The starting design was an antibody Fv directed at a YcgL domain-containing protein from Actinomycetes. It sat across a largely helical face of the target, with the VH loops making most of the contacts and the VL loops holding one edge.

Target sequence: MSADYEVEYPASLDGYELETEAKGYLVDLVVRSGPRRWNLTVYDPTRLSQEVADELRISGYFALPNLLVVPEVTRDAIATALNALAATDFADLD

Starting design: VH: QVQLVQSGAEVKKPGASVKVSCKAFGYTLTDAIIHWVRQAPGQGLEWVGWIRINTGRTNYAQKFQGRVTMTRDTSISTAYMELSRLRSDDTAVYYCARDRVRGDALIIWGQGTMVTVSS VL: DIQMTQSPSSVSASVGDRVTIACRASESVDSYLNWYQQRPGKAPQLLIYAASNLQSGVPSRFSGSGSGTDFTLTINSLQPEDFATYYCQQGFRIPFTFGGGTKLEIK

All structures and binding outcomes described here came from computation, not experiment. Numbering is sequential along each chain; binder residues carry the prefix VH or VL, and all others belong to the target.

In CDR-H3, VH Val101 lay among target Tyr25, Arg47, Gln50 and Glu51, and its charged neighbours formed salt bridges with Lys23, Arg47, Glu51, Asp54 and Glu55. CDR-H2 reached Glu21 and Asp44, while CDR-L3 rested against Ser12, Tyr16 and Glu19. Each design was made from, and compared with, the best so far, termed the baseline.

With isoleucine in place of VH Arg98, predicted affinity fell sharply. This CDR-H3 arginine had formed a salt bridge with target Asp54, despite the like charge of target Arg57 nearby. The edited design could not be placed reliably, so loss of that bridge was a plausible but unconfirmed cause. The edit was discarded.

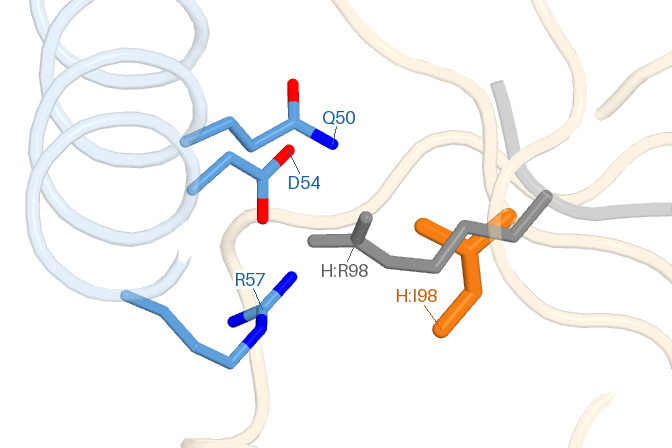
Isoleucine (orange) in place of VH Arg98 (gray), with target Gln50, Asp54 and Arg57 in blue. Throughout, dashed lines are the polar contacts of just the one model drawn; the text follows the consensus of the predictions, so the two can differ.

Tyrosine in place of VH Arg100 and isoleucine in place of VL Tyr32: essentially no change in predicted binding. The first edit gave up a salt bridge with Glu55, and the second lost contact with Val27. VH Arg102 picked up Glu55, which may have compensated. The baseline was unchanged.

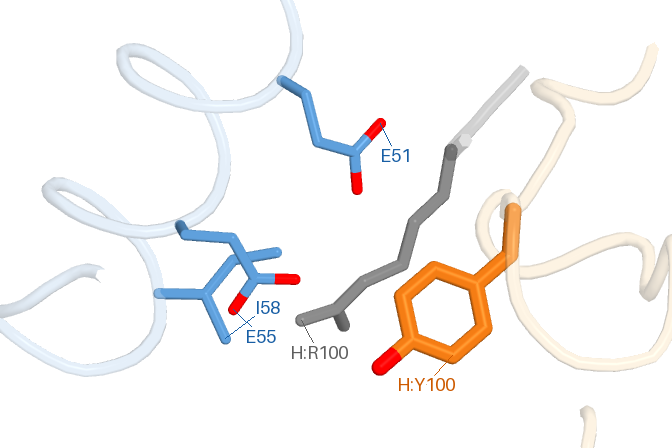
Tyrosine in place of VH Arg100, with target Glu51, Glu55 and Ile58.

Histidine in place of VH Asp31 was predicted to be neutral. In CDR-H1, the aspartate had touched Thr46 and Gln50 and hydrogen-bonded to Ser49, whereas the histidine simply leaned on Thr46 and Ser49. That hydrogen bond therefore appeared dispensable. The edit was not retained.

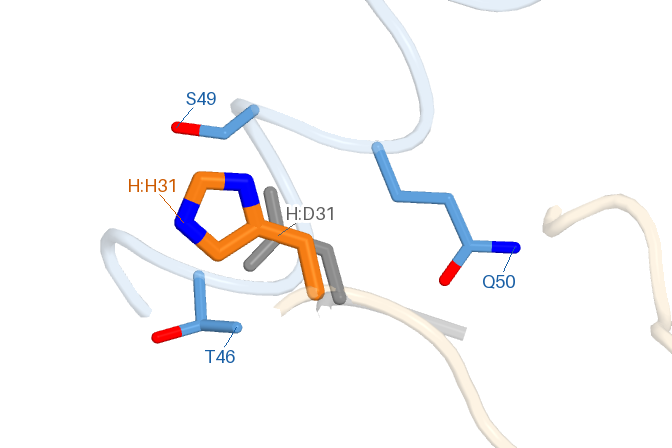
Histidine in place of VH Asp31, with target Thr46, Ser49 and Gln50.

Overall, serine in place of VH Ala32 and aspartate in place of VH Asn54 pushed predicted binding upward. The serine only grazed Arg47 and Gln50, and the aspartate kept the asparagine's hydrogen bond and packing with Thr46. Elsewhere, the VH Gly103 backbone gained a hydrogen bond to Tyr25, while VH Asp31 lost its bond to Ser49. The local contacts did not explain the gain or single out either edit. Both entered the baseline.

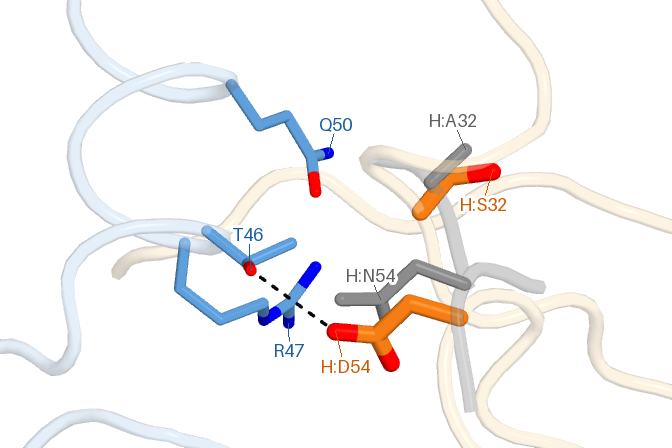
Aspartate in place of VH Asn54 and serine in place of VH Ala32, with target Thr46, Arg47 and Gln50.

With glutamate in place of VH Arg52 and lysine in place of VH Arg102, computed affinity dropped steeply. VH Arg52, in CDR-H2, had paired with Asp44 and hydrogen-bonded to the backbone of Glu21 and Ala22; glutamate, whose charge would repel Asp44, kept only packing against Ala22. The lysine preserved a positive charge but held none of the arginine's contacts with Tyr25, Tyr43 and Glu51. Either loss could have been responsible, and both edits were dropped.

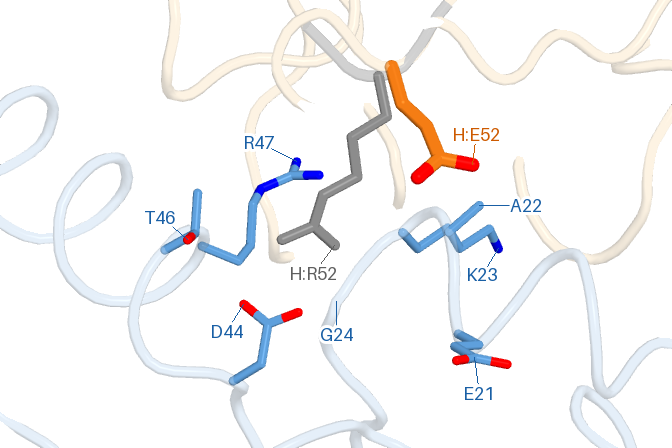
Glutamate in place of VH Arg52, with target Glu21, Ala22, Asp44 and Arg47.

Leucine in place of VH Ile33: much the same binding in the model. Both aliphatic side chains rested against Arg47, suggesting that branching mattered little at this CDR-H1 site. The salt bridge from VH Arg102 to Glu51 disappeared without evident cost. The baseline kept isoleucine.

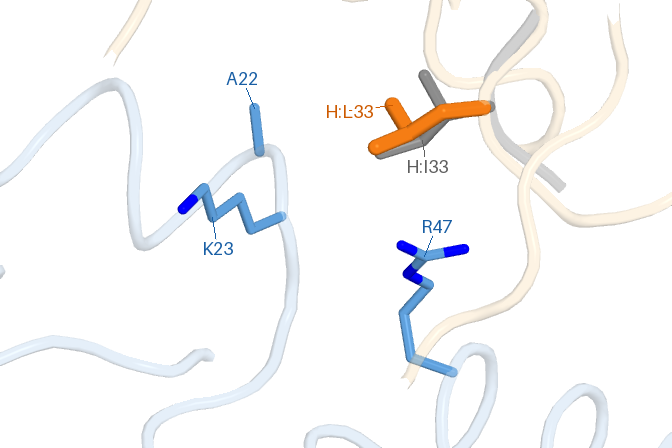
Leucine in place of VH Ile33, with target Ala22, Lys23 and Arg47.

Asparagine in place of VH Arg57, with tryptophan in place of VH Val101, was a predicted setback. The short, neutral asparagine lost the salt bridge with Glu21. Tryptophan kept Tyr25 and Glu51 and reached Val27, but left Arg47 and Gln50, and VH Gly103 lost its bond to Tyr25. The indole may have been too bulky for the valine's niche, although the two effects could not be separated. Neither edit was kept.

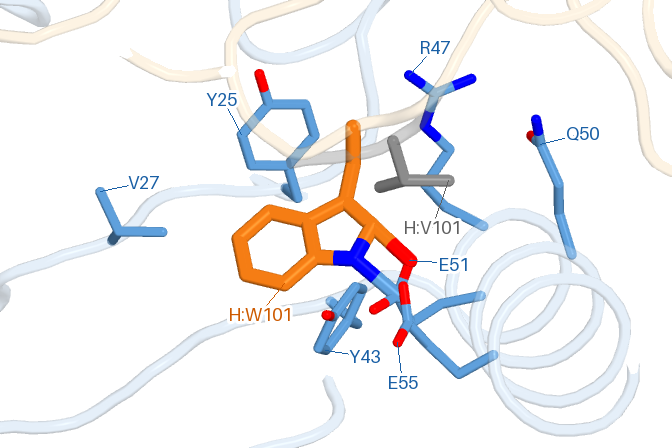
Tryptophan in place of VH Val101, with target Tyr25, Val27, Arg47, Gln50 and Glu51.

Together, threonine in place of VH Arg98 and serine in place of VH Asp99 drove modelled binding far downward. The salt bridges with target Asp54 and Arg47 both vanished, leaving these positions only a backbone hydrogen bond to Gln50, and VH Arg102 let go of Glu51. Since replacing VH Arg98 alone had already been very costly, its loss may have sufficed here. The baseline stood.

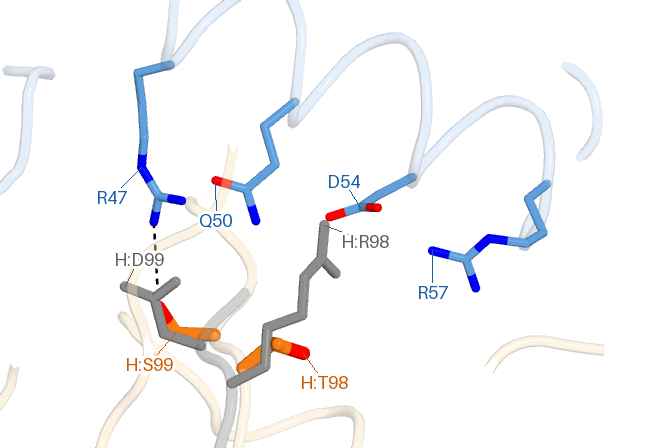
Serine in place of VH Asp99 and threonine in place of VH Arg98, with target Arg47, Gln50, Asp54 and Arg57.

With tyrosine in place of VH Gly103 and valine in place of VL Ile94, predicted affinity rose. The tyrosine kept the backbone hydrogen bond to Tyr25 and added packing against Val27, although VH Val101 lost its own backbone bond to Tyr25. The smaller VL residue still touched Glu19 but no longer hydrogen-bonded to it. Covering the nonpolar Val27 with a ring was a plausible source of the gain, though neither edit was tested alone. Both were carried forward.

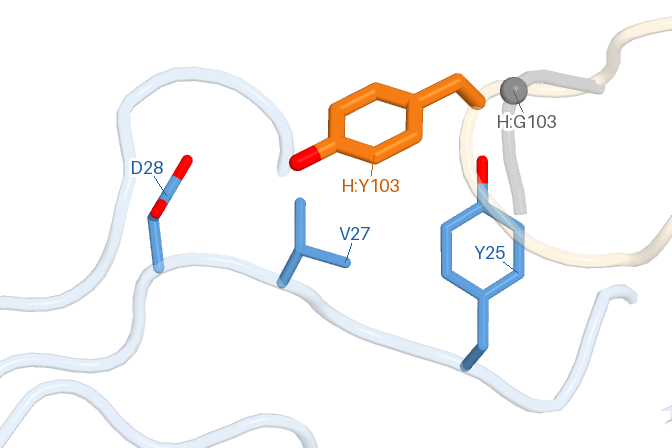
Tyrosine in place of VH Gly103, with target Tyr25, Val27 and Asp28.

Leucine in place of VH Thr30 and tryptophan in place of VH Arg102: a weaker predicted binder. The leucine, like the threonine, hardly reached Thr46. Tryptophan spread over Val27, Thr41, Tyr43 and Leu64, but offered Glu51 only a neutral hydrogen bond where arginine had formed a salt bridge. VH Asp104 and VL Tyr32 also lost packing against Tyr25. Because that bridge had lapsed harmlessly before, disturbance of the neighbouring contacts may have contributed. Both edits were discarded.

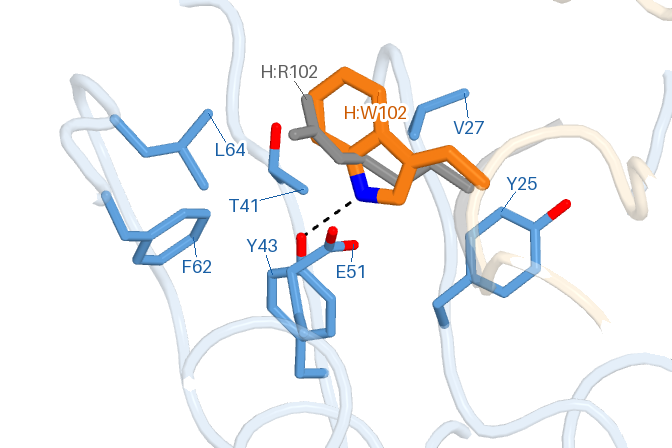
Tryptophan in place of VH Arg102, with target Val27, Thr41, Tyr43, Glu51 and Leu64.

Serine in place of VL Gly91 was computed to be an improvement. This CDR-L3 position merely brushed Lys23 before and after, so direct contact did not explain the result. Nearby, VL Arg93 gained packing against Ser12 and a hydrogen bond to its backbone, and the VL Val94 backbone bonded to Tyr16, while VL packing against Glu19, Tyr25 and Val27 was lost. Replacing a flexible glycine may have settled the loop in a more favorable position. This design became the baseline.

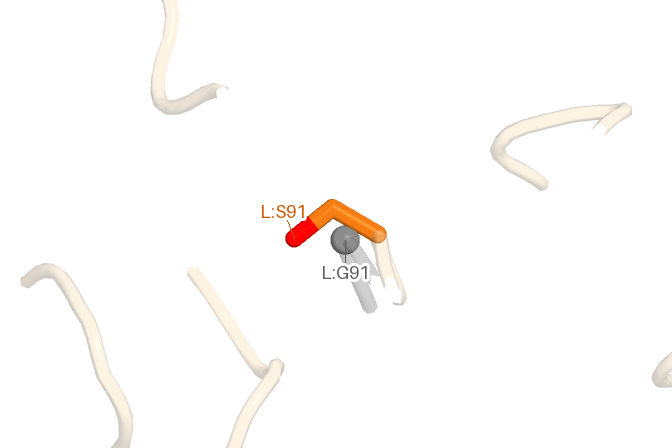
Serine in place of VL Gly91, with no target residue close enough to be drawn.

In combination, tyrosine in place of VH Arg52 and glutamine in place of VL Phe92 sent predicted binding sharply downward. Tyrosine lay against Thr46 and Arg47 but replaced neither the salt bridge with Asp44 nor the hydrogen bond to the Ala22 backbone. Glutamine stayed on Ser12, lost Ala11 and bonded through its backbone to Lys23. The result again suggested a need for VH Arg52, though the lost phenylalanine could have contributed. Neither edit was adopted.

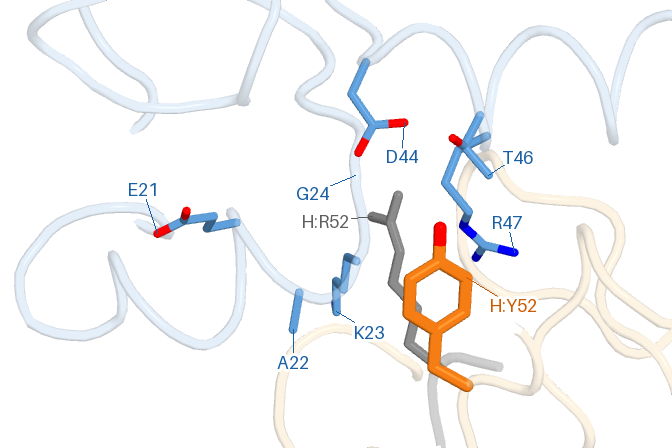
Tyrosine in place of VH Arg52, with target Ala22, Asp44, Thr46 and Arg47.

With tyrosine in place of VH Asn59 and proline in place of VH Asp99, expected affinity stayed about where it was. The asparagine had scarcely met Glu19, whereas the longer tyrosine lay against it and hydrogen-bonded to the backbone of Leu18 and Glu19. Proline gave up the salt bridge with Arg47 but preserved the backbone bond to Gln50. Either gain and loss cancelled or neither mattered much. The baseline was retained.

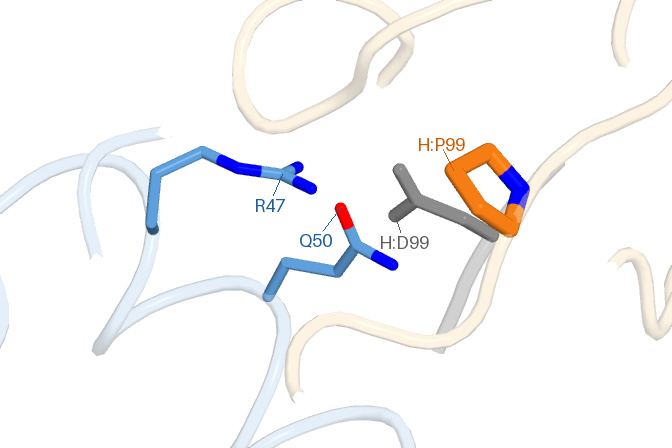
Proline in place of VH Asp99, with target Arg47 and Gln50.

Leucine in place of VH Asp104 and arginine in place of VL Tyr32: a much poorer binder by prediction. Leucine touched Lys23 and Tyr25 but could not reproduce the aspartate's salt bridge to the former or hydrogen bond to the latter. The arginine exchanged packing against Ser12 for a salt bridge with Asp28. Depriving Lys23 of its acidic partner was a plausible cause, and the new bridge did not rescue the design. Both edits were dropped.

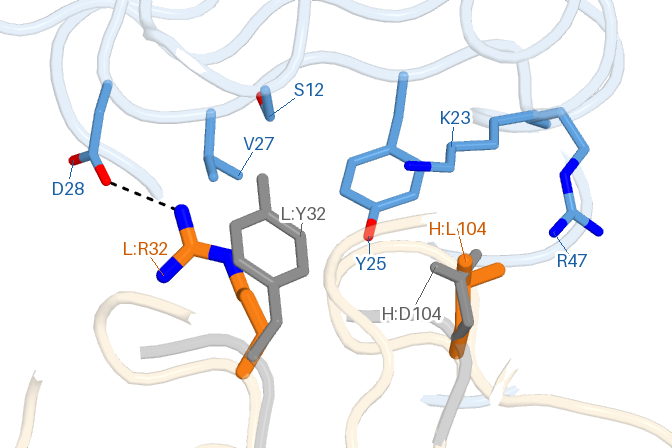
Leucine in place of VH Asp104 and arginine in place of VL Tyr32, with target Ser12, Lys23, Tyr25 and Asp28.

Asparagine in place of VH Ile33, with leucine in place of VH Tyr103, was a setback in the model. The polar asparagine kept Arg47 and hydrogen-bonded to the Ala22 backbone, but lost contact with Lys23. Leucine retained the backbone bond to Tyr25 and lay against that residue instead of Val27. Each edit thus removed a nonpolar contact, and either might have accounted for the decline. The baseline did not change.

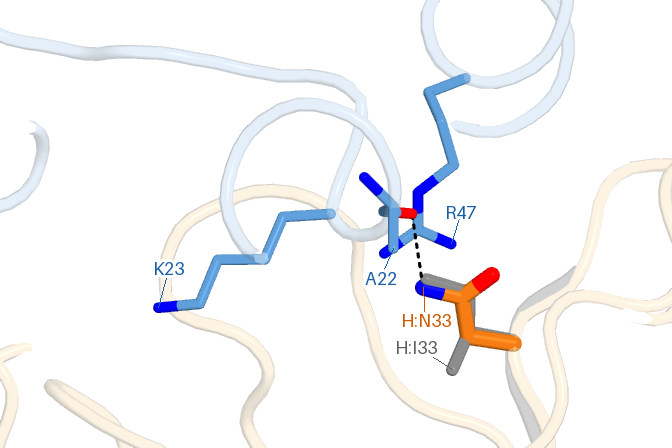
Asparagine in place of VH Ile33, with target Ala22, Lys23 and Arg47.

Overall, serine in place of VH Arg52 and arginine in place of VL Ser91 pushed computed binding far downward. The new serine hydrogen-bonded to Arg47 and the Ala22 backbone but could not form the salt bridge with Asp44, and the new arginine only skimmed Tyr25. VH Asp99 also lost its bridge to Arg47, and VH Tyr103 its bond to Tyr25. Loss of the Asp44 pairing was common to every replacement of VH Arg52, making it a likely cause, although each came with a second edit. Neither edit was kept.

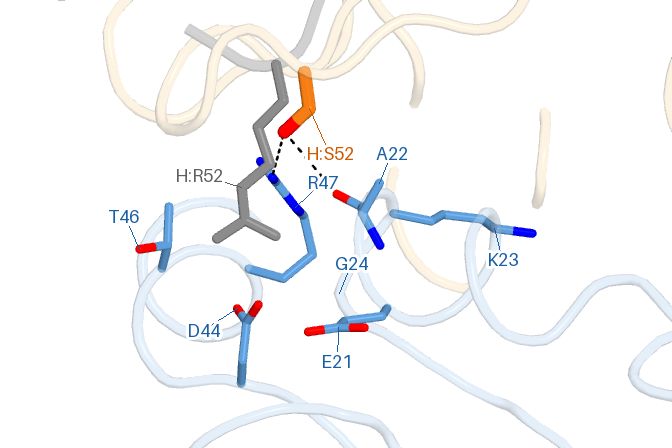
Serine in place of VH Arg52, with target Ala22, Asp44 and Arg47.

The best design overall was the one that introduced VL Ser91, and it also carried VH Ser32, VH Asp54, VH Tyr103 and VL Val94. It was predicted to bind far better than the starting design, and its interface was modelled with confidence.

Final design: VH: QVQLVQSGAEVKKPGASVKVSCKAFGYTLTDSIIHWVRQAPGQGLEWVGWIRIDTGRTNYAQKFQGRVTMTRDTSISTAYMELSRLRSDDTAVYYCARDRVRYDALIIWGQGTMVTVSS VL: DIQMTQSPSSVSASVGDRVTIACRASESVDSYLNWYQQRPGKAPQLLIYAASNLQSGVPSRFSGSGSGTDFTLTINSLQPEDFATYYCQQSFRVPFTFGGGTKLEIK

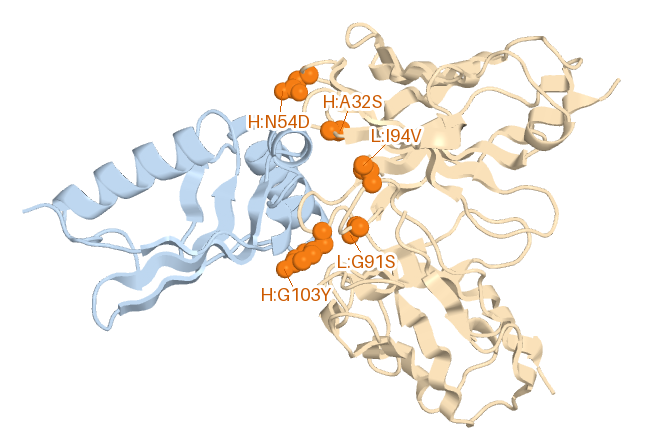
The whole final complex, with the target in pale blue, the binder in pale orange and side chains that differ from the start as orange spheres.

Against this target, the predictions favored charged anchors around a compact nonpolar centre. The apparent anchors were VH Arg98 against target Asp54, VH Arg52 against Asp44, and VH Asp104 against Lys23 and Tyr25; only the first was tested in isolation. Among them, the favored designs had a small hydrophobic residue at VH 101, arginine at VH 102 beside Tyr43 and Glu51, an aromatic ring at VH 103 over Val27, and an aliphatic residue at VH 33 against Arg47. At the edge, serine was preferred to glycine at VL 91, with CDR-L3 hydrogen-bonding around Ser12 and Tyr16. VH 31 tolerated change, as did VH 99 and VH 100 within paired edits. The predictions argued against neutralizing or reversing the anchor charges, placing tryptophan at VH 101 or VH 102, and assuming that extra contacts elsewhere would repay a lost anchor.